# Nanobody variants at a gluconokinase interface

Target, bacterial gluconokinase: MILIVMGVSGCGKSTIGQMLADKFNCEFYDGDDFHPAENIAKMSQGIPLNDDDRAPWLRAIQQAIHQLIVEGKDGVFACSALKERYRAILLENNPDTYFVYLKGSYETIWERMSARAGHYMKAGMLQSQFEALEEPANAITVDISGSPETMIAAILKQLSAS

Starting nanobody, numbered sequentially rather than by an antibody scheme: QLQLVETGGGLVKPGGSLRLSCVVSGFTVNSYAMAWVRQAPGKELEWVSSIEAKYGVIYYEDSVKGRFTISTDNAKNTLYLQMSSLKPEDTAVYYCARLQRLGPLIWELHWGQGTQVTVSS

Backbone model:
Amino acid sequence: MILIVMGVSGCGKSTIGQMLADKFNCEFYDGDDFHPAENIAKMSQGIPLNDDDRAPWLRAIQQAIHQLIVEGKDGVFACSALKERYRAILLENNPDTYFVYLKGSYETIWERMSARAGHYMKAGMLQSQFEALEEPANAITVDISGSPETMIAAILKQLSAS
Amino acid sequence: QLQLVETGGGLVKPGGSLRLSCVVSGFTVNSYAMAWVRQAPGKELEWVSSIEAKYGVIYYEDSVKGRFTISTDNAKNTLYLQMSSLKPEDTAVYYCARLQRLGPLIWELHWGQGTQVTVSS
């Protein structure tokens, strides 16, 4: 079983993703570590990525998921996956792969990012992610208003019902 | 204390081969995304190839695909670029780079001093 924890920056993807990986005794993969150096250079300069930049990145994550499936292994990935088109790429040839959508309001996420980072917060970055977000219809959706432990319990409950 | 040292550059005829080495210290080469970047005289930096060895992710710029091979040797703490079928357009200073993620969309880049590759008849 492969889980892809998705949502906008600051919604807790890495925290929840690592906790899920620990619960399932499997590895956690941060999708941001799959970027080519050109994408990293653009991001370090504040230049937004386009879909041509994202294509090799999404393909690399899709292939890593596929390799785990072929090996009969579980895994948890963090990936923003904000658009349906991106999610479709990740699912290619990847059965038993499910999205976990960490849903929160702009205000809730902004408060959390501001409290954690303080002086490095970029309001324009968060706004653009909400503008790009196409909420998934076929995901395990969890509200971020609770504690991480409450969110994990909700995720596990939805997984056991399916 | 963090250091990246490139070697293996030189003068080579078109169609020739070179292997660049980047010996790193202060970190383990396979613990970070690593890249080769080049700059021709009067040109902007061009990202040639990158590797994330932990996940087995490798990228090449289109103009070098099939001619260049990036690899690491963790025992020697070294990043390599094997270059073959070299063209005059490959003439540049080649830099080794470490890419460190500090947070969401936040990266720190560390560079070596570079090694000159000259492809000329």

All structures and binding effects described here were computed, and experiments would be needed to confirm them.

## CDR2 position 59 and the CDR3 loop

The first candidate changed the nanobody's Tyr59 to Trp, in CDR2, and predicted binding was much weaker. Tyr59 had hydrogen-bonded to the target backbone at Phe34 and Pro56 while resting against His35, Pro36 and Pro56. The variant could not be placed on the target with confidence. Tryptophan is larger and lacks the phenolic hydroxyl, so it probably could not reproduce that combination of packing and hydrogen bonding. The starting design remained the incumbent, the best design so far and the basis for the next candidate.

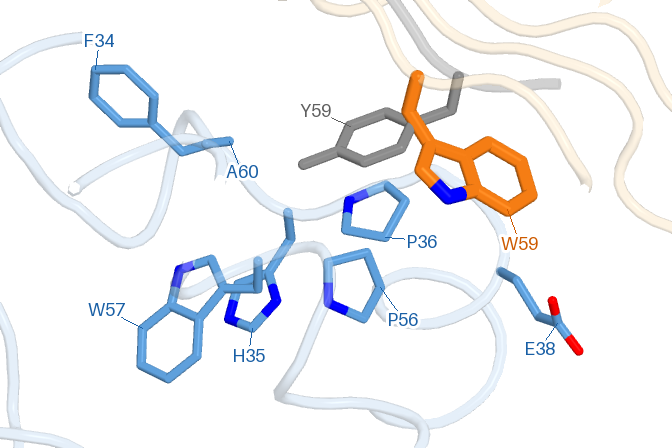
Tyr59 to Trp, with the old side chain in gray, the new one in orange and target residues, including Phe34, His35, Pro36 and Pro56, in blue. The close-ups each come from a single predicted structure, whose polar contacts are dashed; a bond that most other predictions lack is treated as absent in the text.

The modelled interface deteriorated with the CDR3 replacement of Leu99 to Ile. Leucine had lain against Ala37 and Ile40 on a target helix, whereas the isoleucine variant had no dependable binding geometry. The two side chains are similar in size and hydrophobicity, which suggested that shape mattered: isoleucine branches closer to the backbone and may have met the helix less neatly.

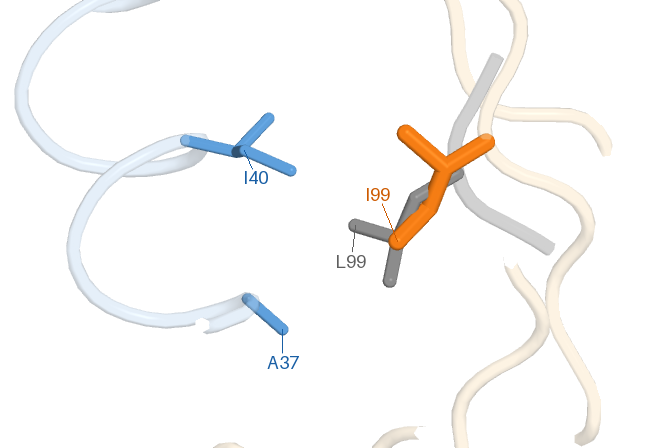
Leu99 to Ile, beside target residues Ala37 and Ile40.

Changing Pro104 to Tyr, further along CDR3, made predicted binding far weaker. Proline had only grazed the target's Asp32, so little direct contact was at stake, and the variant's placement was too uncertain to reveal a cause. A bulky aromatic ring may have been hard to accommodate at this point in the loop.

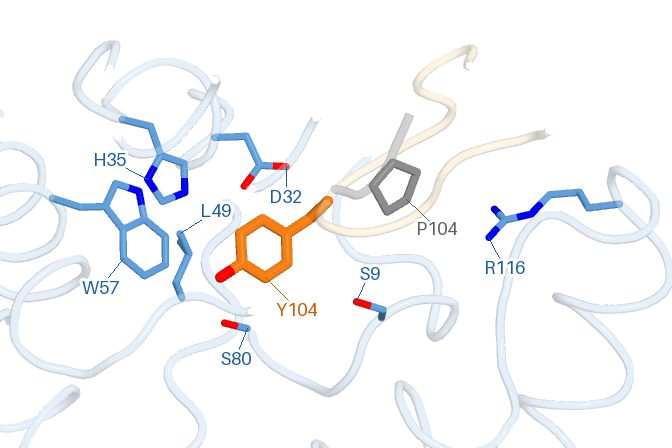
Pro104 to Tyr, with surrounding target residues including Ser9, Asp32, His35 and Trp57.

The next candidate combined Leu99 to Ala with Leu105 to Gly, both in CDR3, and its predicted binding was weaker than the incumbent's. Leu99 had covered the target's Ala37 and Ile40, while Leu105 had only brushed Asp32, Met43, Met125 and Gln129. No reliable complex emerged. Alanine may have been too short to reach the helix, and glycine may have loosened the loop, but the two effects could not be separated.

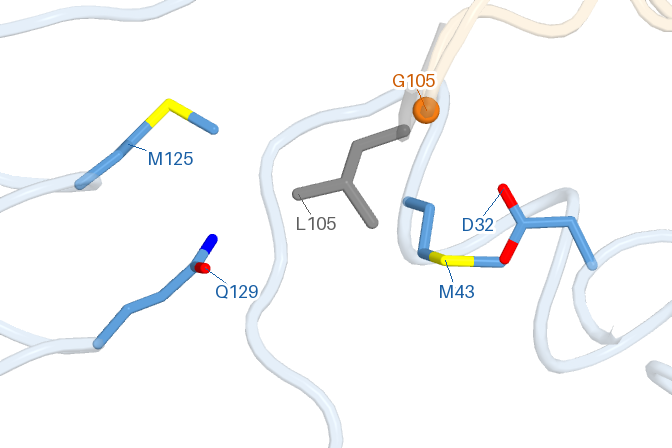
Leu105 to Gly, near target residues Asp32, Met43, Met125 and Gln129.

Back in CDR2, Tyr59 to Gly caused the modelled interface to deteriorate sharply. The replacement removed both the ring that had leaned on the target's His35 and Pro36 and the hydroxyl available to the nearby target backbone, and the binding orientation became uncertain. Together with the tryptophan result, this suggested that the site depended on the particular size and hydrogen bonding of tyrosine.

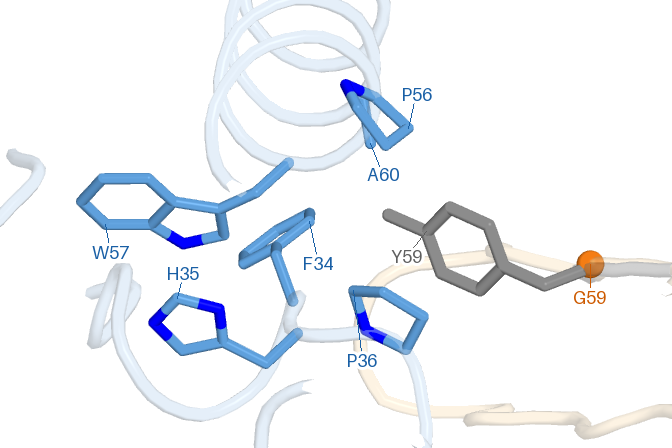
Tyr59 to Gly, laid onto the earlier design's pose, with target residues including Phe34, His35, Pro36 and Pro56.

## CDR3 around the target's acidic patch

Two CDR3 replacements made together, Leu99 to Val and Arg101 to His, gave much weaker predicted binding. Arg101 had formed salt bridges with an acidic patch on the target, made up of Asp30, Asp32 and Asp33. Histidine is shorter and mostly uncharged at neutral pH, and valine has less reach than leucine toward the target's Ala37 and Ile40. Either change could have contributed, and there was no trustworthy model of the new contacts.

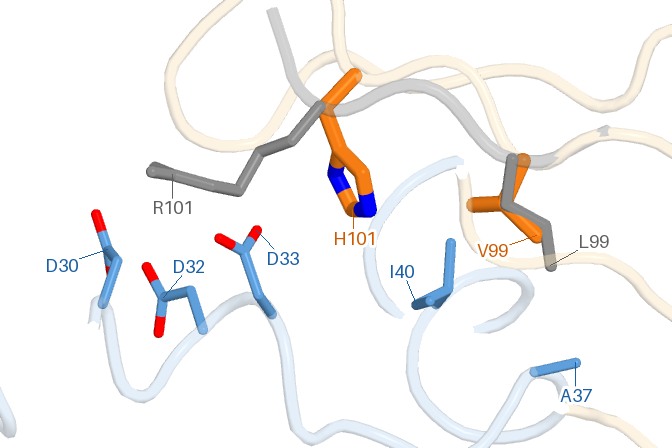
Arg101 to His and Leu99 to Val, superimposed on the earlier design's pose, with target residues Asp30, Asp32, Asp33, Ala37 and Ile40.

Predicted binding was also far weaker for the single replacement of Arg101 to Tyr. A neutral ring cannot form arginine's salt bridges to the target's aspartates, and the variant found no well-defined position. Because nothing else had changed, this result gave more direct reason to infer that the acidic patch favored a positive partner.

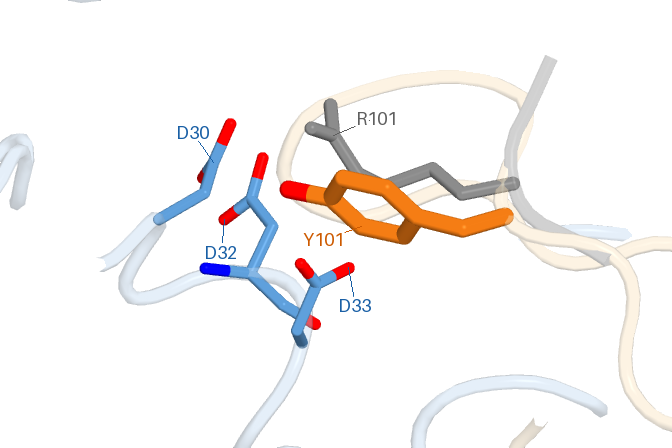
Arg101 to Tyr, laid onto the earlier design's pose, facing target residues Asp30, Asp32 and Asp33.

With Leu105 to Phe, the modelled interface deteriorated, leaving the starting design as the incumbent. Leucine had made only glancing contacts, including those with the target's Met43 and Met125. Aromatic rings often sit well against methionine, but no convincing arrangement was obtained here. The larger, more rigid side chain may have fitted poorly in the available space.

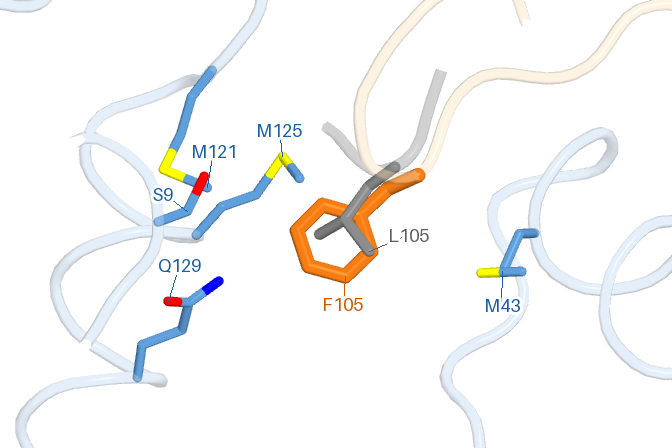
Leu105 to Phe, among target residues Ser9, Met43, Met121, Met125 and Gln129.

A candidate carrying Pro104 to Glu showed stronger predicted binding and became the incumbent. Where proline had scarcely reached the target's Asp32, glutamate packed against Ser9 and hydrogen-bonded to it, made a hydrogen bond to the backbone of Gly10, and formed a salt bridge with Lys13. Hydrogen-bond donors next to a positive charge make a natural site for a carboxylate. That complementarity probably explained the gain, and would also account for the very different result with neutral, bulky tyrosine.

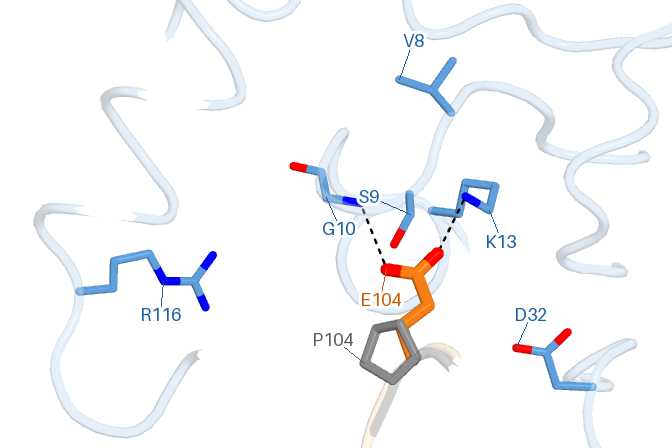
Pro104 to Glu, with target residues including Ser9, Gly10, Lys13 and Asp32.

## Positions 52 and 101 opposite target Asp33

On the new Glu104 background, the CDR2 replacement of Glu52 to Asp left predicted binding much weaker. Glu52 had made only marginal contact with the target's Asp33, and the aspartate variant could not be positioned reliably. The replacement kept the charge and shortened the side chain by one methylene group. The contacts did not explain so large an effect.

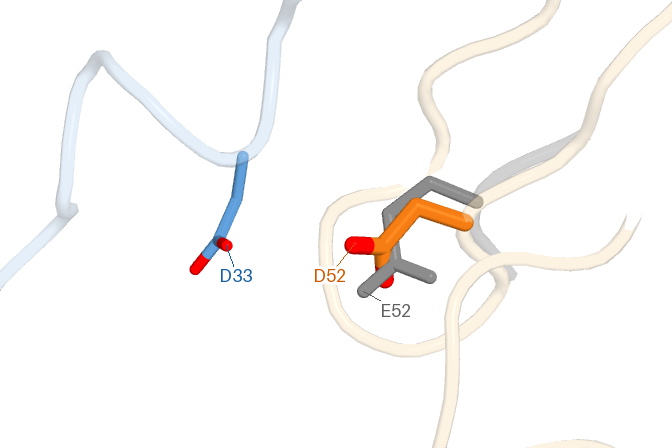
Glu52 to Asp, next to target residue Asp33.

The modelled interface improved on changing Arg101 to Lys in CDR3. In the incumbent, arginine had packed against the target's Asp30 and Asp32 and formed salt bridges with Asp30 and Asp33. Lysine paired with Asp30 and Asp32 instead, and still packed against Asp32. Unlike histidine or tyrosine, it preserved a full positive charge, and its compact ammonium group may have fitted this part of the patch better than the broad guanidinium of arginine. Lys101 was carried forward with Glu104.

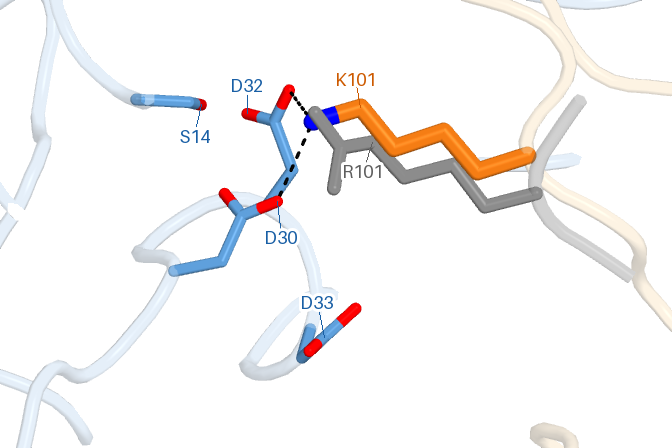
Arg101 to Lys, with target residues Ser14, Asp30, Asp32 and Asp33.

## CDR2 and the hydrophobic residues of CDR3

Pairing Glu52 to Asn in CDR2 with Trp107 to Tyr in CDR3 left predicted binding essentially unchanged. In the incumbent, Glu52 lay against the target's Asp33, bringing like charges together, whereas asparagine hydrogen-bonded to that residue's backbone. Tyr107 kept the tryptophan's contacts with the target's Ile40, Met43 and Ser44 but lost the one with Asp32. A gain at one site may have offset a loss at the other, although both changes could also have been neutral. The incumbent was retained.

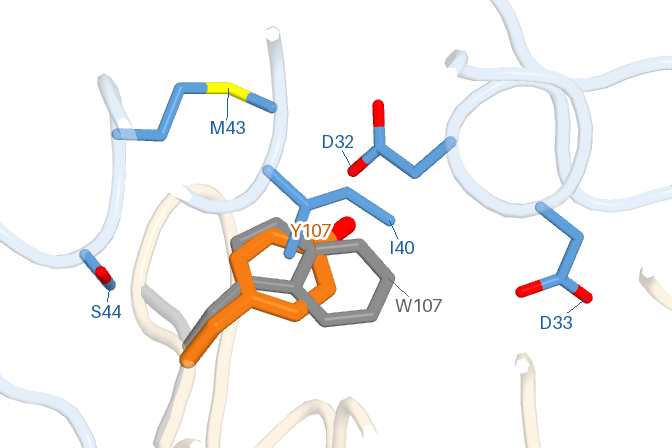
Trp107 to Tyr, alongside target residues Asp32, Asp33, Ile40, Met43 and Ser44.

Leu99 to Gln, in CDR3, made the modelled interface deteriorate severely. The incumbent's leucine still rested on the target's Ala37 and Ile40, while the glutamine variant yielded no credible bound structure. Those nonpolar side chains offer an amide no hydrogen-bond partners to compensate for lost water. Taken with the isoleucine result, this suggested that position 99 needed both hydrophobicity and a leucine-like shape.

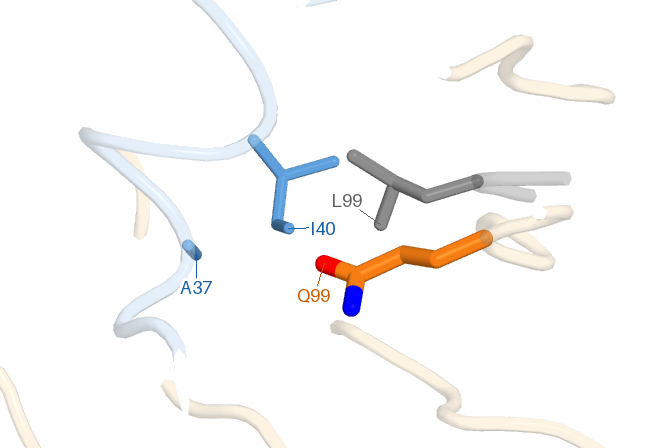
Leu99 to Gln, opposite target residues Ala37 and Ile40.

When Glu52 to Asn was combined with Leu105 to Gly, predicted binding was stronger, and both replacements passed into the incumbent. Asn52 again exchanged a close approach of like charges for a hydrogen bond to the backbone of the target's Asp33. The nanobody's Tyr55, itself unchanged, also gained a hydrogen bond to Asp33. Leu105 had by this stage been packing against the target's Met121 and Met125, and glycine gave this up for light contact with Asp32 and Met43.

Relief of charge repulsion was a plausible contributor, and glycine may have let CDR3 settle more easily next to Glu104. Neither replacement was tested alone, however, and each had appeared earlier in a pair that brought no gain, so the credit belonged to the combination on this background.

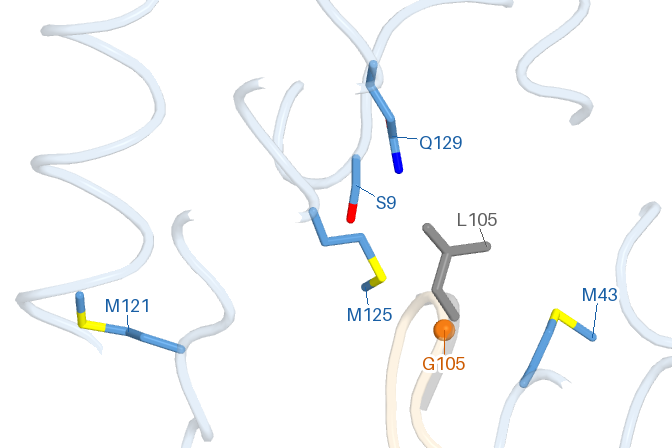
Leu105 to Gly, with target residues Ser9, Met43, Met121, Met125 and Gln129.

Weaker predicted binding followed the joint replacement of Asn52 to Arg and Trp107 to Tyr. Arginine packed against the target's Asp33 and formed a salt bridge with it, but the backbone hydrogen bond made by asparagine was lost. Tyrosine stayed in contact with the target's Ile40 and Met43 and again fell short of Asp32. The decline could not be assigned to either position, but it showed that a candidate could gain a salt bridge and still fare worse overall.

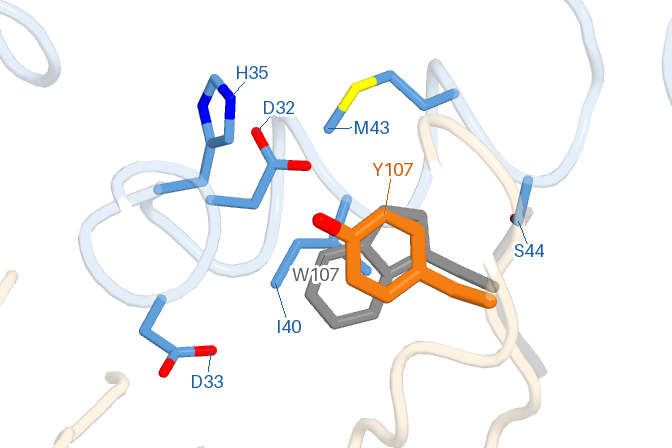
Trp107 to Tyr, with target residues including Asp32, Ile40, Met43 and Ser44.

The modelled interface deteriorated greatly with Tyr55 to Asn and Tyr59 to Glu, both in CDR2, and the incumbent stood. Tyr55 had packed against the target's Tyr29, Asp33 and Phe34 and hydrogen-bonded to Asp33. Tyr59 had hydrogen-bonded to the backbone of Phe34 and lain against His35 and Pro36. The variant's binding mode was unresolved. Removing both rings probably cost considerable packing, and glutamate added negative charge near an acidic surface, but the share due to each replacement was unknown.

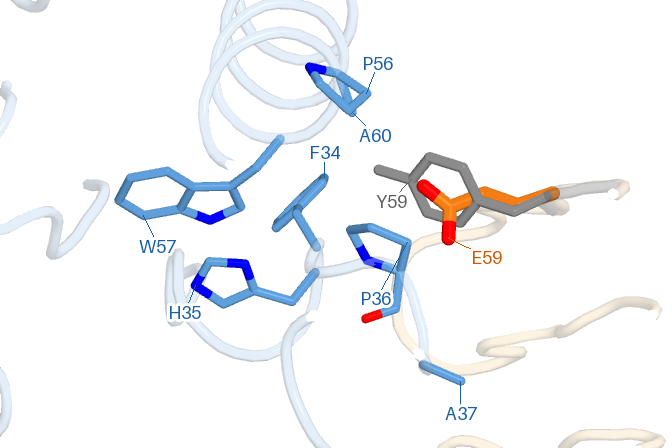
Tyr59 to Glu, superimposed on the earlier design's pose, with target residues including Phe34, His35, Pro36 and Pro56.

## The interface as a whole

The best design overall carried Glu52 to Asn, Arg101 to Lys, Pro104 to Glu and Leu105 to Gly. Its predicted binding was much stronger than that of the starting nanobody, and its interface was modelled with confidence.

Final nanobody: QLQLVETGGGLVKPGGSLRLSCVVSGFTVNSYAMAWVRQAPGKELEWVSSINAKYGVIYYEDSVKGRFTISTDNAKNTLYLQMSSLKPEDTAVYYCARLQKLGEGIWELHWGQGTQVTVSS

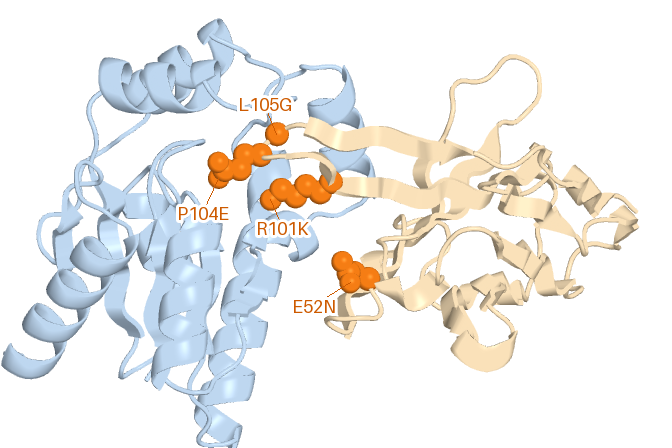
The whole final complex, with the target in pale blue, the nanobody in pale orange and the side chains that differ from the start as orange spheres.

The predictions favored a binder whose CDR3 met two oppositely charged sites on gluconokinase. Position 101 called for a positive side chain, preferably lysine, against the target's Asp30 and Asp32. Position 104 did best with glutamate, which reached the target's Ser9, Gly10 and Lys13. Single replacements supported both preferences. A neutral asparagine at position 52, facing the target's Asp33, and glycine at position 105 were favored as a pair.

Around these polar contacts, the models favored keeping the aromatic and aliphatic packing. The clearest cases were Tyr59 along the target's Phe34 to Pro36 stretch and Leu99 against its Ala37 and Ile40. Tyr55, on the target's Tyr29, Asp33 and Phe34, and Trp107, on its Asp32, Ile40 and Met43, were also retained, though they were varied only in pairs. The nanobody's framework residue Trp47 and its loop residues Val57, Ile106 and Leu109 supplied further packing but were never varied.

The predictions argued against removing the positive charge at position 101, placing aromatic rings at 104 or 105, putting aspartate at 52, or replacing Tyr59 or Leu99. Chemical similarity was an unreliable guide, since Leu99 to Ile and Glu52 to Asp weakened predicted binding while Arg101 to Lys strengthened it. The favored side chains appeared to match the target in length and shape as well as in charge and polarity.